# Editing a nanobody against a putative Paraperlucidibaca endonuclease

The target, a putative endonuclease from Paraperlucidibaca: MAVWSVYLLLCHGQRIYTGVSTDVARRVAQHERGTGAKFTRAHTPIALLGTTTCASRGEALRLEHRIKQLSPDAKRALALSWQSGLAPESPSDTPHKHAPPAP

The starting nanobody, numbered sequentially along its chain: QVQLQESGGGLVQAGGSLRLSCAASGSSSIILRDGWYRQAPGKQRELLASIYSGGDTDYADSVKDRFTISRDNAKNTVYLQINSLKPEDTAVYYCNSRLLLVSGLIESYWGQGTQVTVSS

This is the structural model for those sequences.
């Protein structure tokens, strides 16, 4: 059936949008058209930073919610980890680390 | 390197029709939006029609009853059917693609244009 993904989209103004979709490319096209989220209507897309698949819609929505709480630097690091084939780190389990507070 | 090539322009009498084609090559990128534009001498380039991934279309009011945009994904080609042509439709017609590249960047690419000349 449909495969749910979470994605991170870089937009103008240094803003990073977090969203969920079963067809990320089509969703990015909606953002391009200006019929996506209100966030992206004000800050047009520049790059898809990364995607990750989830086992269910519920998992995708929970992950989306947690990612939205991250700093921009943490979002970029997470997106990079998805591209390198490493499993995404869950921030809810081990809240720390090594990342210093955001600037 | 992505390349776009328009074709199908030419000289046509008023009231006639043409189908313009824009073939894309050199890319494994994902198309977010294809658009057709035109530019007459001394005028600004104007957006005529767009087709988005997923099939949604938008048209400029000036052409929405006469022009139709479509896409053949298997041929990686977008079309503009232009009907009931008038001398004021004389222009160079350009295609533009907004692509999601493998790198994740979203980039704009333009063709070189095809001339449409409508005689009265």
């Amino acid at each position: 059936m449909a495969v749910w993904s979470v994605y991170l989209l870089l937009c103008h103004g240094q803003r990073i949008y977090t969203g969920v979709s079963t067809d990320v490319a089509r969703r990015v096209a909606q953002h391009e058209r200006g019929t996506g989220a209100k966030f992206t209507r004000a800050h047009t897309p520049i790059a898809l930073l990364g995607t990750t698949t989830c086992a269910s819609r519920g998992e995708a929505l929970r992950l989306e919610h947690r990612i939205k709480q991250l700093s921009p630097d943490a979002k970029r690091a997470l997106a990079l980890s998805w591209q390198s084939g490493l499993a995404p780190e869950s921030p809810s389990d081990t809240p720390h680390k090594h990342a210093p507070p955001a600037p | 390197q992505v390349q776009l090539q328009e074709s199908g322009g030419g000289l046509v009498q008023a009231g006639g029709s043409l189908r313009l084609s824009c073939a894309a090559s050199g890319s494994s990128s994902i198309i977010l939006r294809d658009g057709w534009y035109r530019q007459a001498p001394g005028k600004q380039r104007e957006l005529l029609a767009s087709i988005y991934s997923g099939g949604d279309t938008d048209y400029a009011d000036s052409v929405k009853d006469r022009f139709t945009i479509s896409r053949d994904n298997a041929k990686n080609t977008v079309y503009l059917q232009i009907n009931s042509l008038k001398p004021e439709d004389t222009a160079v017609y350009y295609c533009n693609s907004r692509l999601l590249l493998v790198s994740g960047l979203i980039e704009s690419y333009w063709g070189q244009g095809t001339q449409v000349t409508v005689s009265s």

Nothing here has been tested at the bench: all structures and effects on binding are computed predictions.

## Round 1: R98P

What does proline do at position 98, in the nanobody's CDR3? R98P makes a far poorer predicted binder than the start. The arginine lies against the target's helical residue E32 and forms a salt bridge with it, whereas the proline variant cannot be placed reliably. Proline has neither the charge nor the reach for that pairing, and it also constrains the backbone.

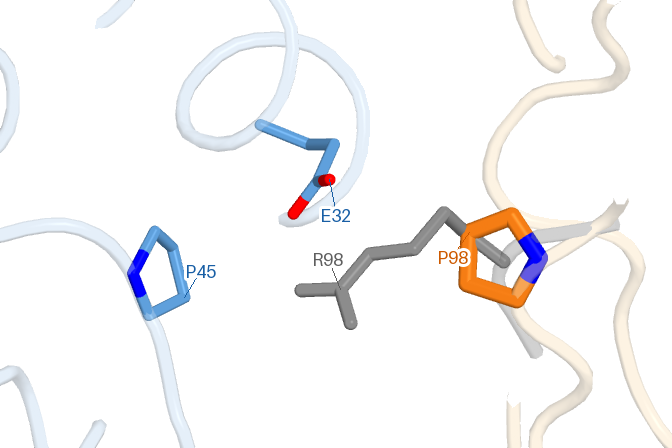
R98P overlaid on the earlier pose near target E32 and P45, with the old side chain gray, the new one orange and target residues blue. Here and below, any dashes link polar atoms that lie close in one sampled model; the text follows the consensus of the predictions, so the two can differ.

## Round 2: R98N

Can asparagine take the same position? R98N also comes out far behind in the prediction. It hydrogen-bonds to target E32, but the salt bridge is gone. The nanobody's L32 also loses touch with target A29, and its Y52 with target E32. A short, neutral side chain seems a weak substitute for a long, positive one, so R98 stays.

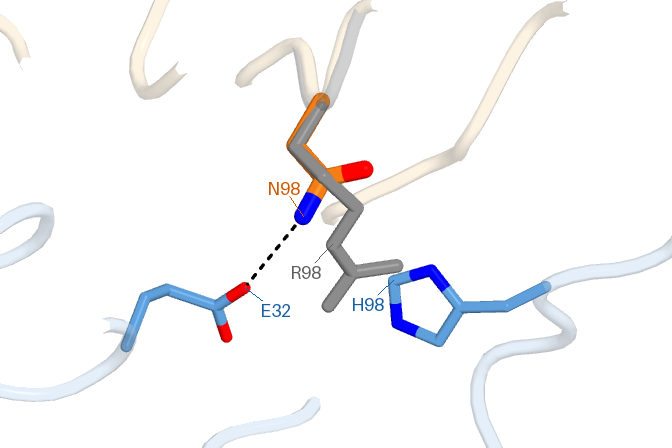
R98N with target E32 and H98, the old binder overlaid on the new pose.

## Round 3: S53R/G54L/D56E/L100A

How do three CDR2 edits and one in CDR3 fare together? With S53R/G54L/D56E/L100A, the modelled interface deteriorates sharply, leaving no dependable pose. In the start, the nanobody's S53 and G54 only graze the target helix around R26, D56 forms a salt bridge with target R33, and L100 rests on target L48. Crowding at the helix or the shortening of L100 could be responsible, but no single edit can be blamed.

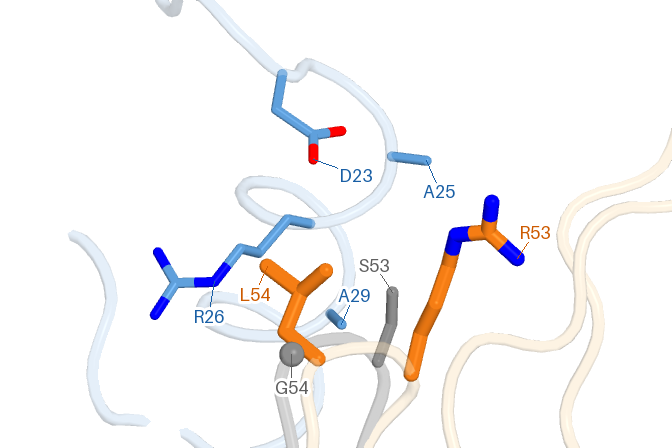
S53R and G54L overlaid on the earlier pose, near target A25, R26 and A29.

## Round 4: L32W

What happens with tryptophan at position 32 of CDR1? L32W is expected to hurt binding badly. The leucine fits against target V28 and A29, small nonpolar side chains on the helix, and the variant finds no convincing placement. Tryptophan is hydrophobic too, but its broad, rigid rings are probably too much for this space.

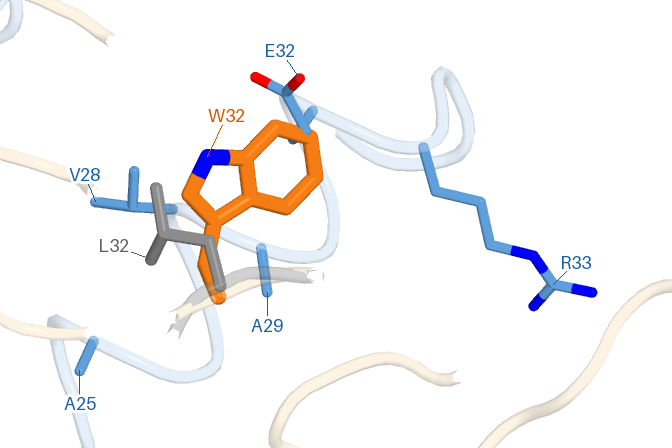
L32W overlaid on the earlier pose, with target V28, A29 and their neighbours.

## Round 5: Y52N/L100E/G104N/L105Q

What about four polar replacements across CDR2 and CDR3? Y52N/L100E/G104N/L105Q falls far behind in the prediction, and its position on the target becomes uncertain. The edits remove the tyrosine that covers target E32 and R33, and put a charge where leucine met target L48. They also alter the glycine whose backbone bonds to that same target residue, and a leucine that skims target I46 and A47. Lost nonpolar contact is a plausible cause, though this round cannot separate the edits.

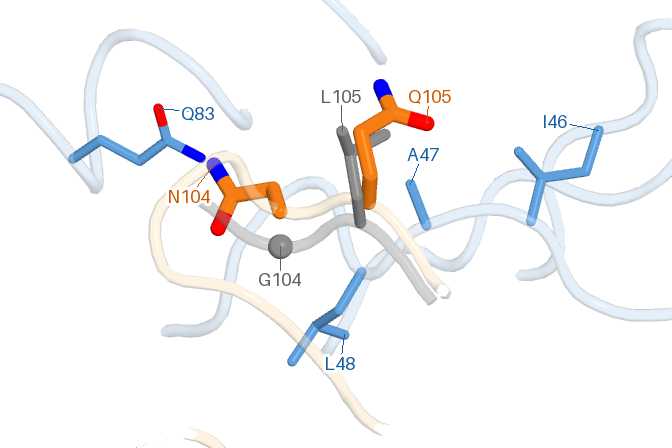
L105Q and G104N overlaid on the earlier pose, beside target I46, A47 and L48.

## Round 6: Y52P

How does proline do at position 52 of CDR2? Y52P is a much poorer predicted binder. The tyrosine lies against target E32 and R33, whose long side chains offer a ring some surface to rest on despite their charged tips. Proline cannot cover that surface and may distort the loop, and no reliable complex emerges.

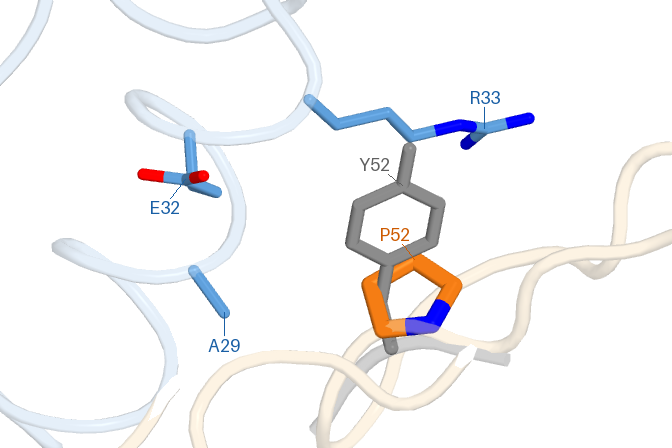
Y52P overlaid on the earlier pose, near target A29, E32 and R33.

## Round 7: Y52N

What does asparagine do there on its own? Under Y52N, the modelled interface deteriorates severely, again without a trustworthy pose. Asparagine can form hydrogen bonds, but offers little to replace the ring's contact with target E32 and R33. This edit alone is enough for a loss like that of round 5, although that does not clear the other edits made there.

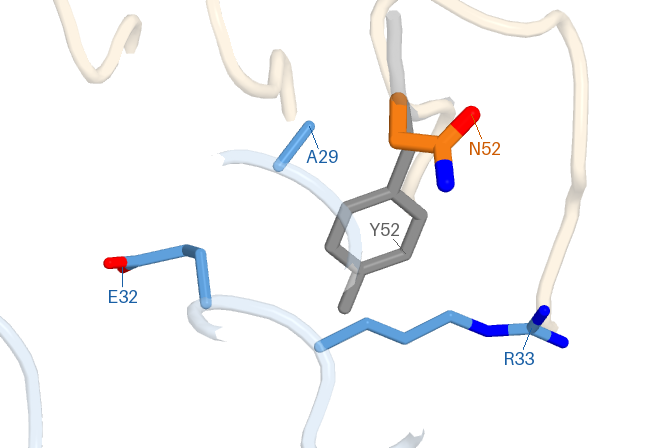
Y52N overlaid on the earlier pose, beside target A29, E32 and R33.

## Round 8: Y52D

And a negative charge at the same site? Y52D comes out far behind the start in the prediction. Aspartate could in principle pair with target R33, but it would also sit near the acidic target E32, and it gives up the tyrosine's broad face. The variant has no well-defined placement.

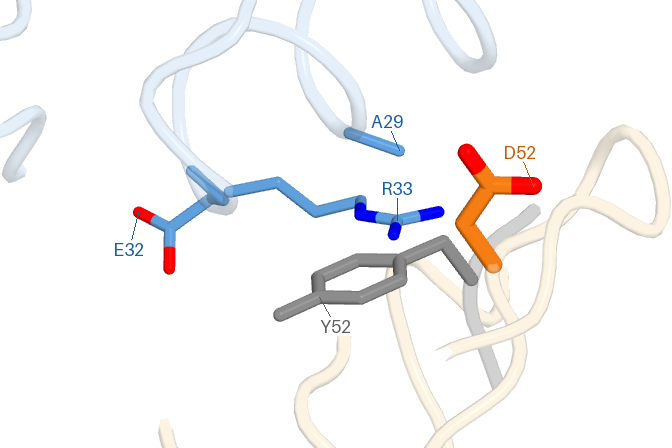
Y52D with target A29, E32 and R33.

## Round 9: L32A/L100R/G104A/I106F

What comes of editing CDR1 and CDR3 together? L32A/L100R/G104A/I106F is expected to hurt greatly, and the complex cannot be modelled with confidence. Every replaced residue had a role. The nanobody's L32 meets target V28 and A29, while L100 and G104 engage target L48. Its I106 lies along target P45, I46 and A47, with a backbone hydrogen bond to I46. Changing size or charge at so many fitted positions may spoil the match, but the individual effects are unknown.

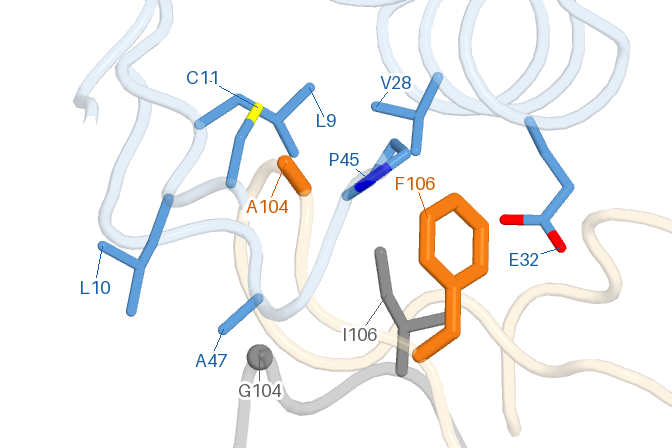
I106F and G104A overlaid on the earlier pose, with target residues including L9, P45 and A47.

## Round 10: I31P

What does proline do at position 31 of CDR1? I31P is a better predicted binder and becomes the running best. Neither isoleucine nor proline makes lasting contact with the target here. The gains appear elsewhere: the nanobody's L32 reaches target A25, Y52 reaches target A29, and W110 meets target P101. Proline may hold CDR1 in a useful shape, though that is only an inference.

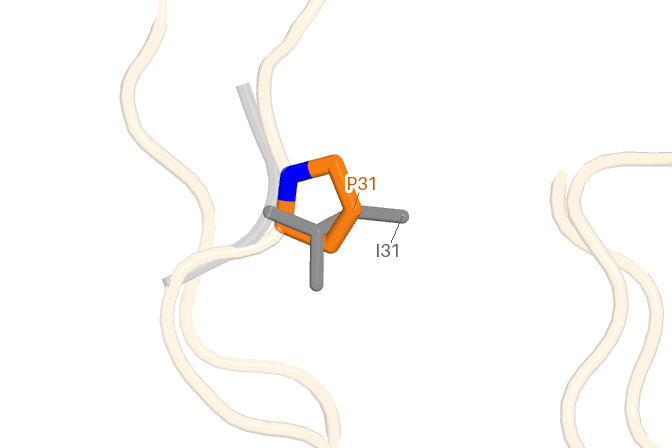
I31P with the old binder overlaid on the new pose, and no target residue near enough to draw.

## Round 11: V102P

How about proline at position 102 of CDR3? V102P comes out about level with the running best in the prediction and is not kept. This position has no stable target contact before or after. The nanobody's L32 lets go of target A25 and its Y52 of target A29 at no clear cost, which suggests those recent contacts matter little.

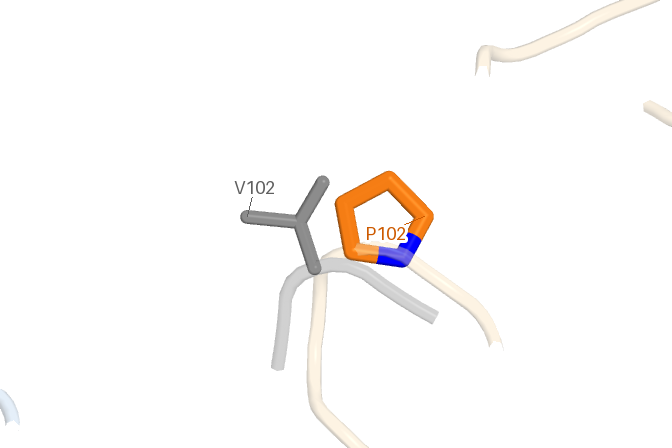
V102P, with no target residue close enough to show.

## Round 12: Y52H

Can histidine stand in for the CDR2 tyrosine? Y52H is a far poorer predicted binder than the running best. Tyrosine here spans target A29, E32 and R33, while the histidine variant settles into no credible pose. Having a ring is apparently not enough, perhaps because histidine's is smaller and more polar.

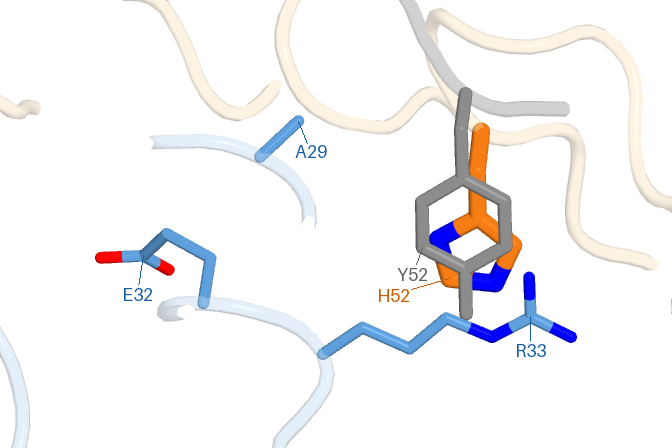
Y52H with target A29, E32 and R33.

## Round 13: S53L

What does leucine do at position 53 of CDR2? With S53L the modelled interface improves, and the edit joins I31P in the running best. Serine only brushed target A25, R26 and A29, whereas leucine sits properly against A25 and R26. Its nonpolar bulk likely suits the alanine and the hydrocarbon stem of the arginine. The gain comes even though the nanobody's L32 loses target A25 and its Y52 loses target A29.

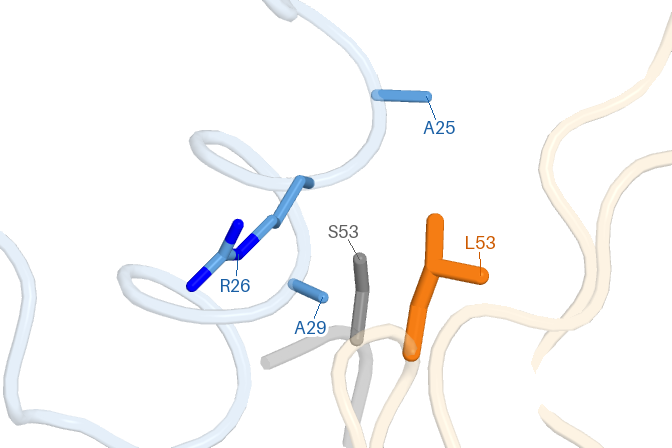
S53L with target A25, R26 and A29.

## Round 14: T57I

Does isoleucine at position 57 of CDR2 make a difference? T57I leaves predicted binding essentially unchanged and is not adopted. Threonine and isoleucine both have only glancing contact with target R33, so the added hydrophobicity seems to have little to work with.

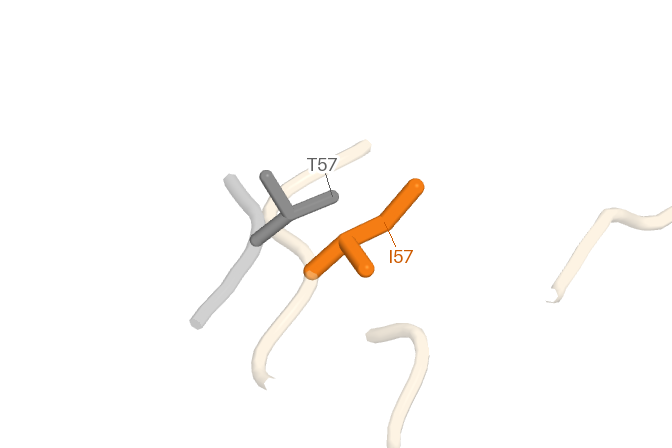
T57I, with no target residue within drawing range.

## Round 15: I30W/L53D/D56H/Y109N

What happens when all three loops change at once? I30W/L53D/D56H/Y109N comes out far behind in the prediction, and the nanobody shifts on the target. Tryptophan keeps the isoleucine's contact with target A25 and adds target L86 and T94. Aspartate trades the leucine's fit against target A25 and R26 for a hydrogen bond to target H96. Nanobody position 109 stays out of steady contact.

The new histidine touches and hydrogen-bonds to target R33, but the salt bridges to that residue from the nanobody's D56 and D58 both disappear. Fresh contacts, including some with target H98, apparently do not make up for the losses, though no edit can be singled out.

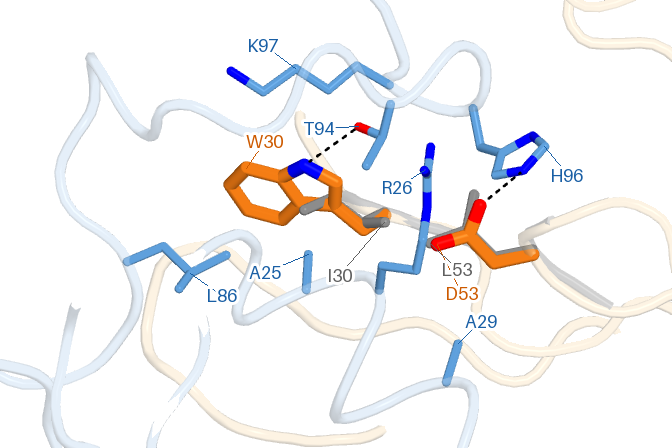
I30W and L53D with target residues including A25, R26, L86, T94 and H96, the old binder overlaid on the new pose.

## Round 16: Y52A

What if position 52 is trimmed to alanine? Y52A is expected to hurt a great deal. Alanine no longer holds target E32 and R33, and the pose moves. The nanobody's L53 leaves target R26, D58 loses its salt bridge to target R33, and R98 loses a hydrogen bond to the backbone of target P45. The tyrosine thus appears to position its neighbours as well as make its own contacts.

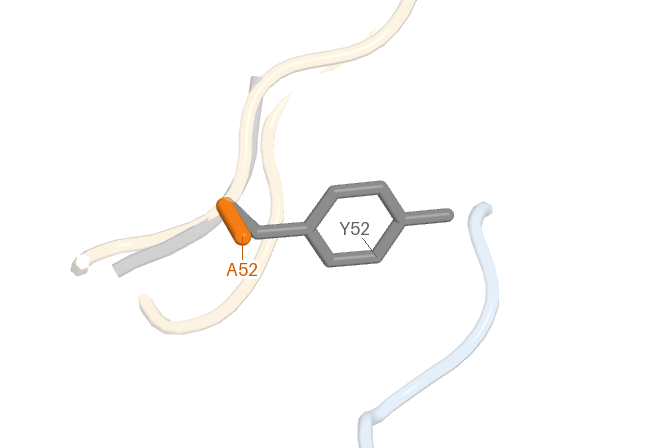
Y52A with the old binder overlaid on the new pose, and no target residue near enough to show.

## Round 17: L100I

Are leucine and isoleucine interchangeable at position 100 of CDR3? L100I is a poorer predicted binder, though the drop is less severe than for Y52A. Leucine rests against L48 on the target's strand, while isoleucine touches V28 on its helix instead. The two are equal in size, so isoleucine's branching close to the backbone probably explains the difference. L100 stays.

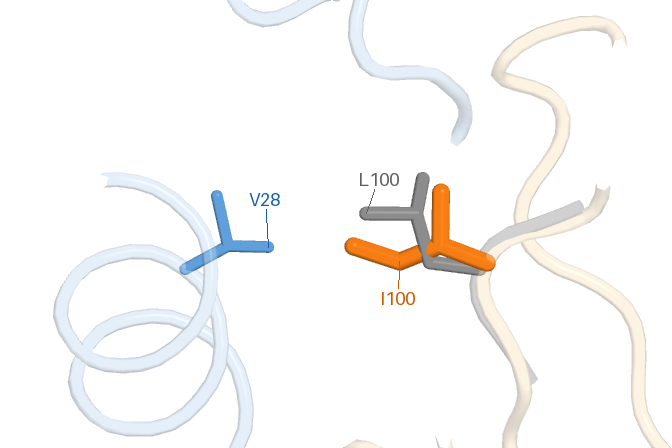
L100I with target V28, the old binder overlaid on the new pose.

## Round 18: S29G/I30T/T57I/S103N

How does another set spanning all three loops fare? S29G/I30T/T57I/S103N comes out ahead in the prediction, and all four edits enter the running best. The contacts do not explain why. Nanobody positions 29 and 103 have no persistent target contact, threonine at 30 touches target A25 more lightly than isoleucine did, and position 57 still only skims target R33. T57I alone was neutral, and the other edits are not tested singly, so the credit belongs to the set.

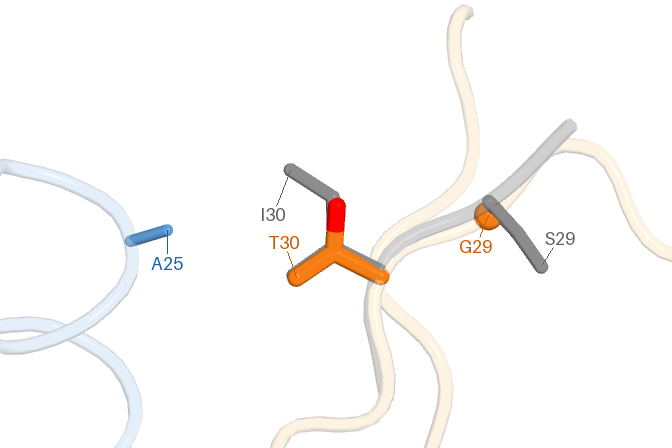
I30T and S29G with target A25.

## Round 19: G104V

What does valine do at position 104 of CDR3? With G104V, the modelled interface deteriorates markedly, and the edit is dropped. Valine keeps the glycine's backbone hydrogen bond to target L48 and even adds contact with that residue. However, the pose shifts, and the nanobody's own R33 loses contact with target E32. Glycine may allow a close approach or a backbone shape that valine cannot match.

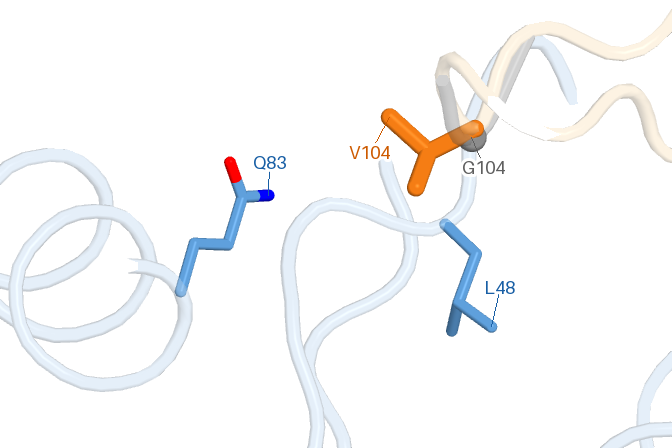
G104V with target L48 and Q83, the old binder overlaid on the new pose.

## What this target wants from a binder

The best design overall comes from round 18 and carries S29G/I30T/I31P/S53L/T57I/S103N. It is a far better predicted binder than the start, with a confidently modelled interface.

Its sequence: QVQLQESGGGLVQAGGSLRLSCAASGSSGTPLRDGWYRQAPGKQRELLASIYLGGDIDYADSVKDRFTISRDNAKNTVYLQINSLKPEDTAVYYCNSRLLLVNGLIESYWGQGTQVTVSS

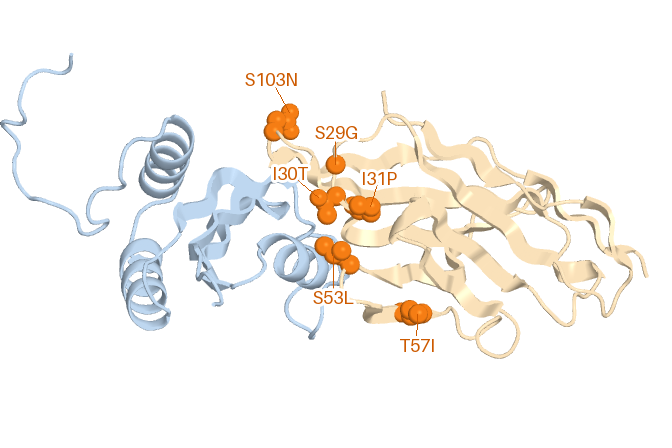
The whole final complex, with the target pale blue, the binder pale orange and side chains that differ from the start as orange spheres.

Along the target's helix, the predictions favor medium-sized nonpolar side chains: nanobody L32 against target V28 and A29, and L53 against target A25 and R26. Where the helix is charged, they favor a large aromatic residue backed by complementary charges. Nanobody Y52 covers target E32 and R33, D56 and D58 pair with target R33, and R98 pairs with target E32 while bonding to the backbone of target P45. The nanobody's R33 also leans on target E32.

Along the target's strand, the favored design uses backbone hydrogen bonds, from nanobody G104 to target L48 and from I106 to target I46. The I106 side chain lies along target P45 to A47, and L100 meets target L48.

The predictions argue against smaller residues at nanobody position 52, losing the arginine at 98, tryptophan at 32, isoleucine at 100 and valine at 104. They favor keeping this core intact and editing its margins, with proline at 31 and a nonpolar side chain that reaches the helix from 53.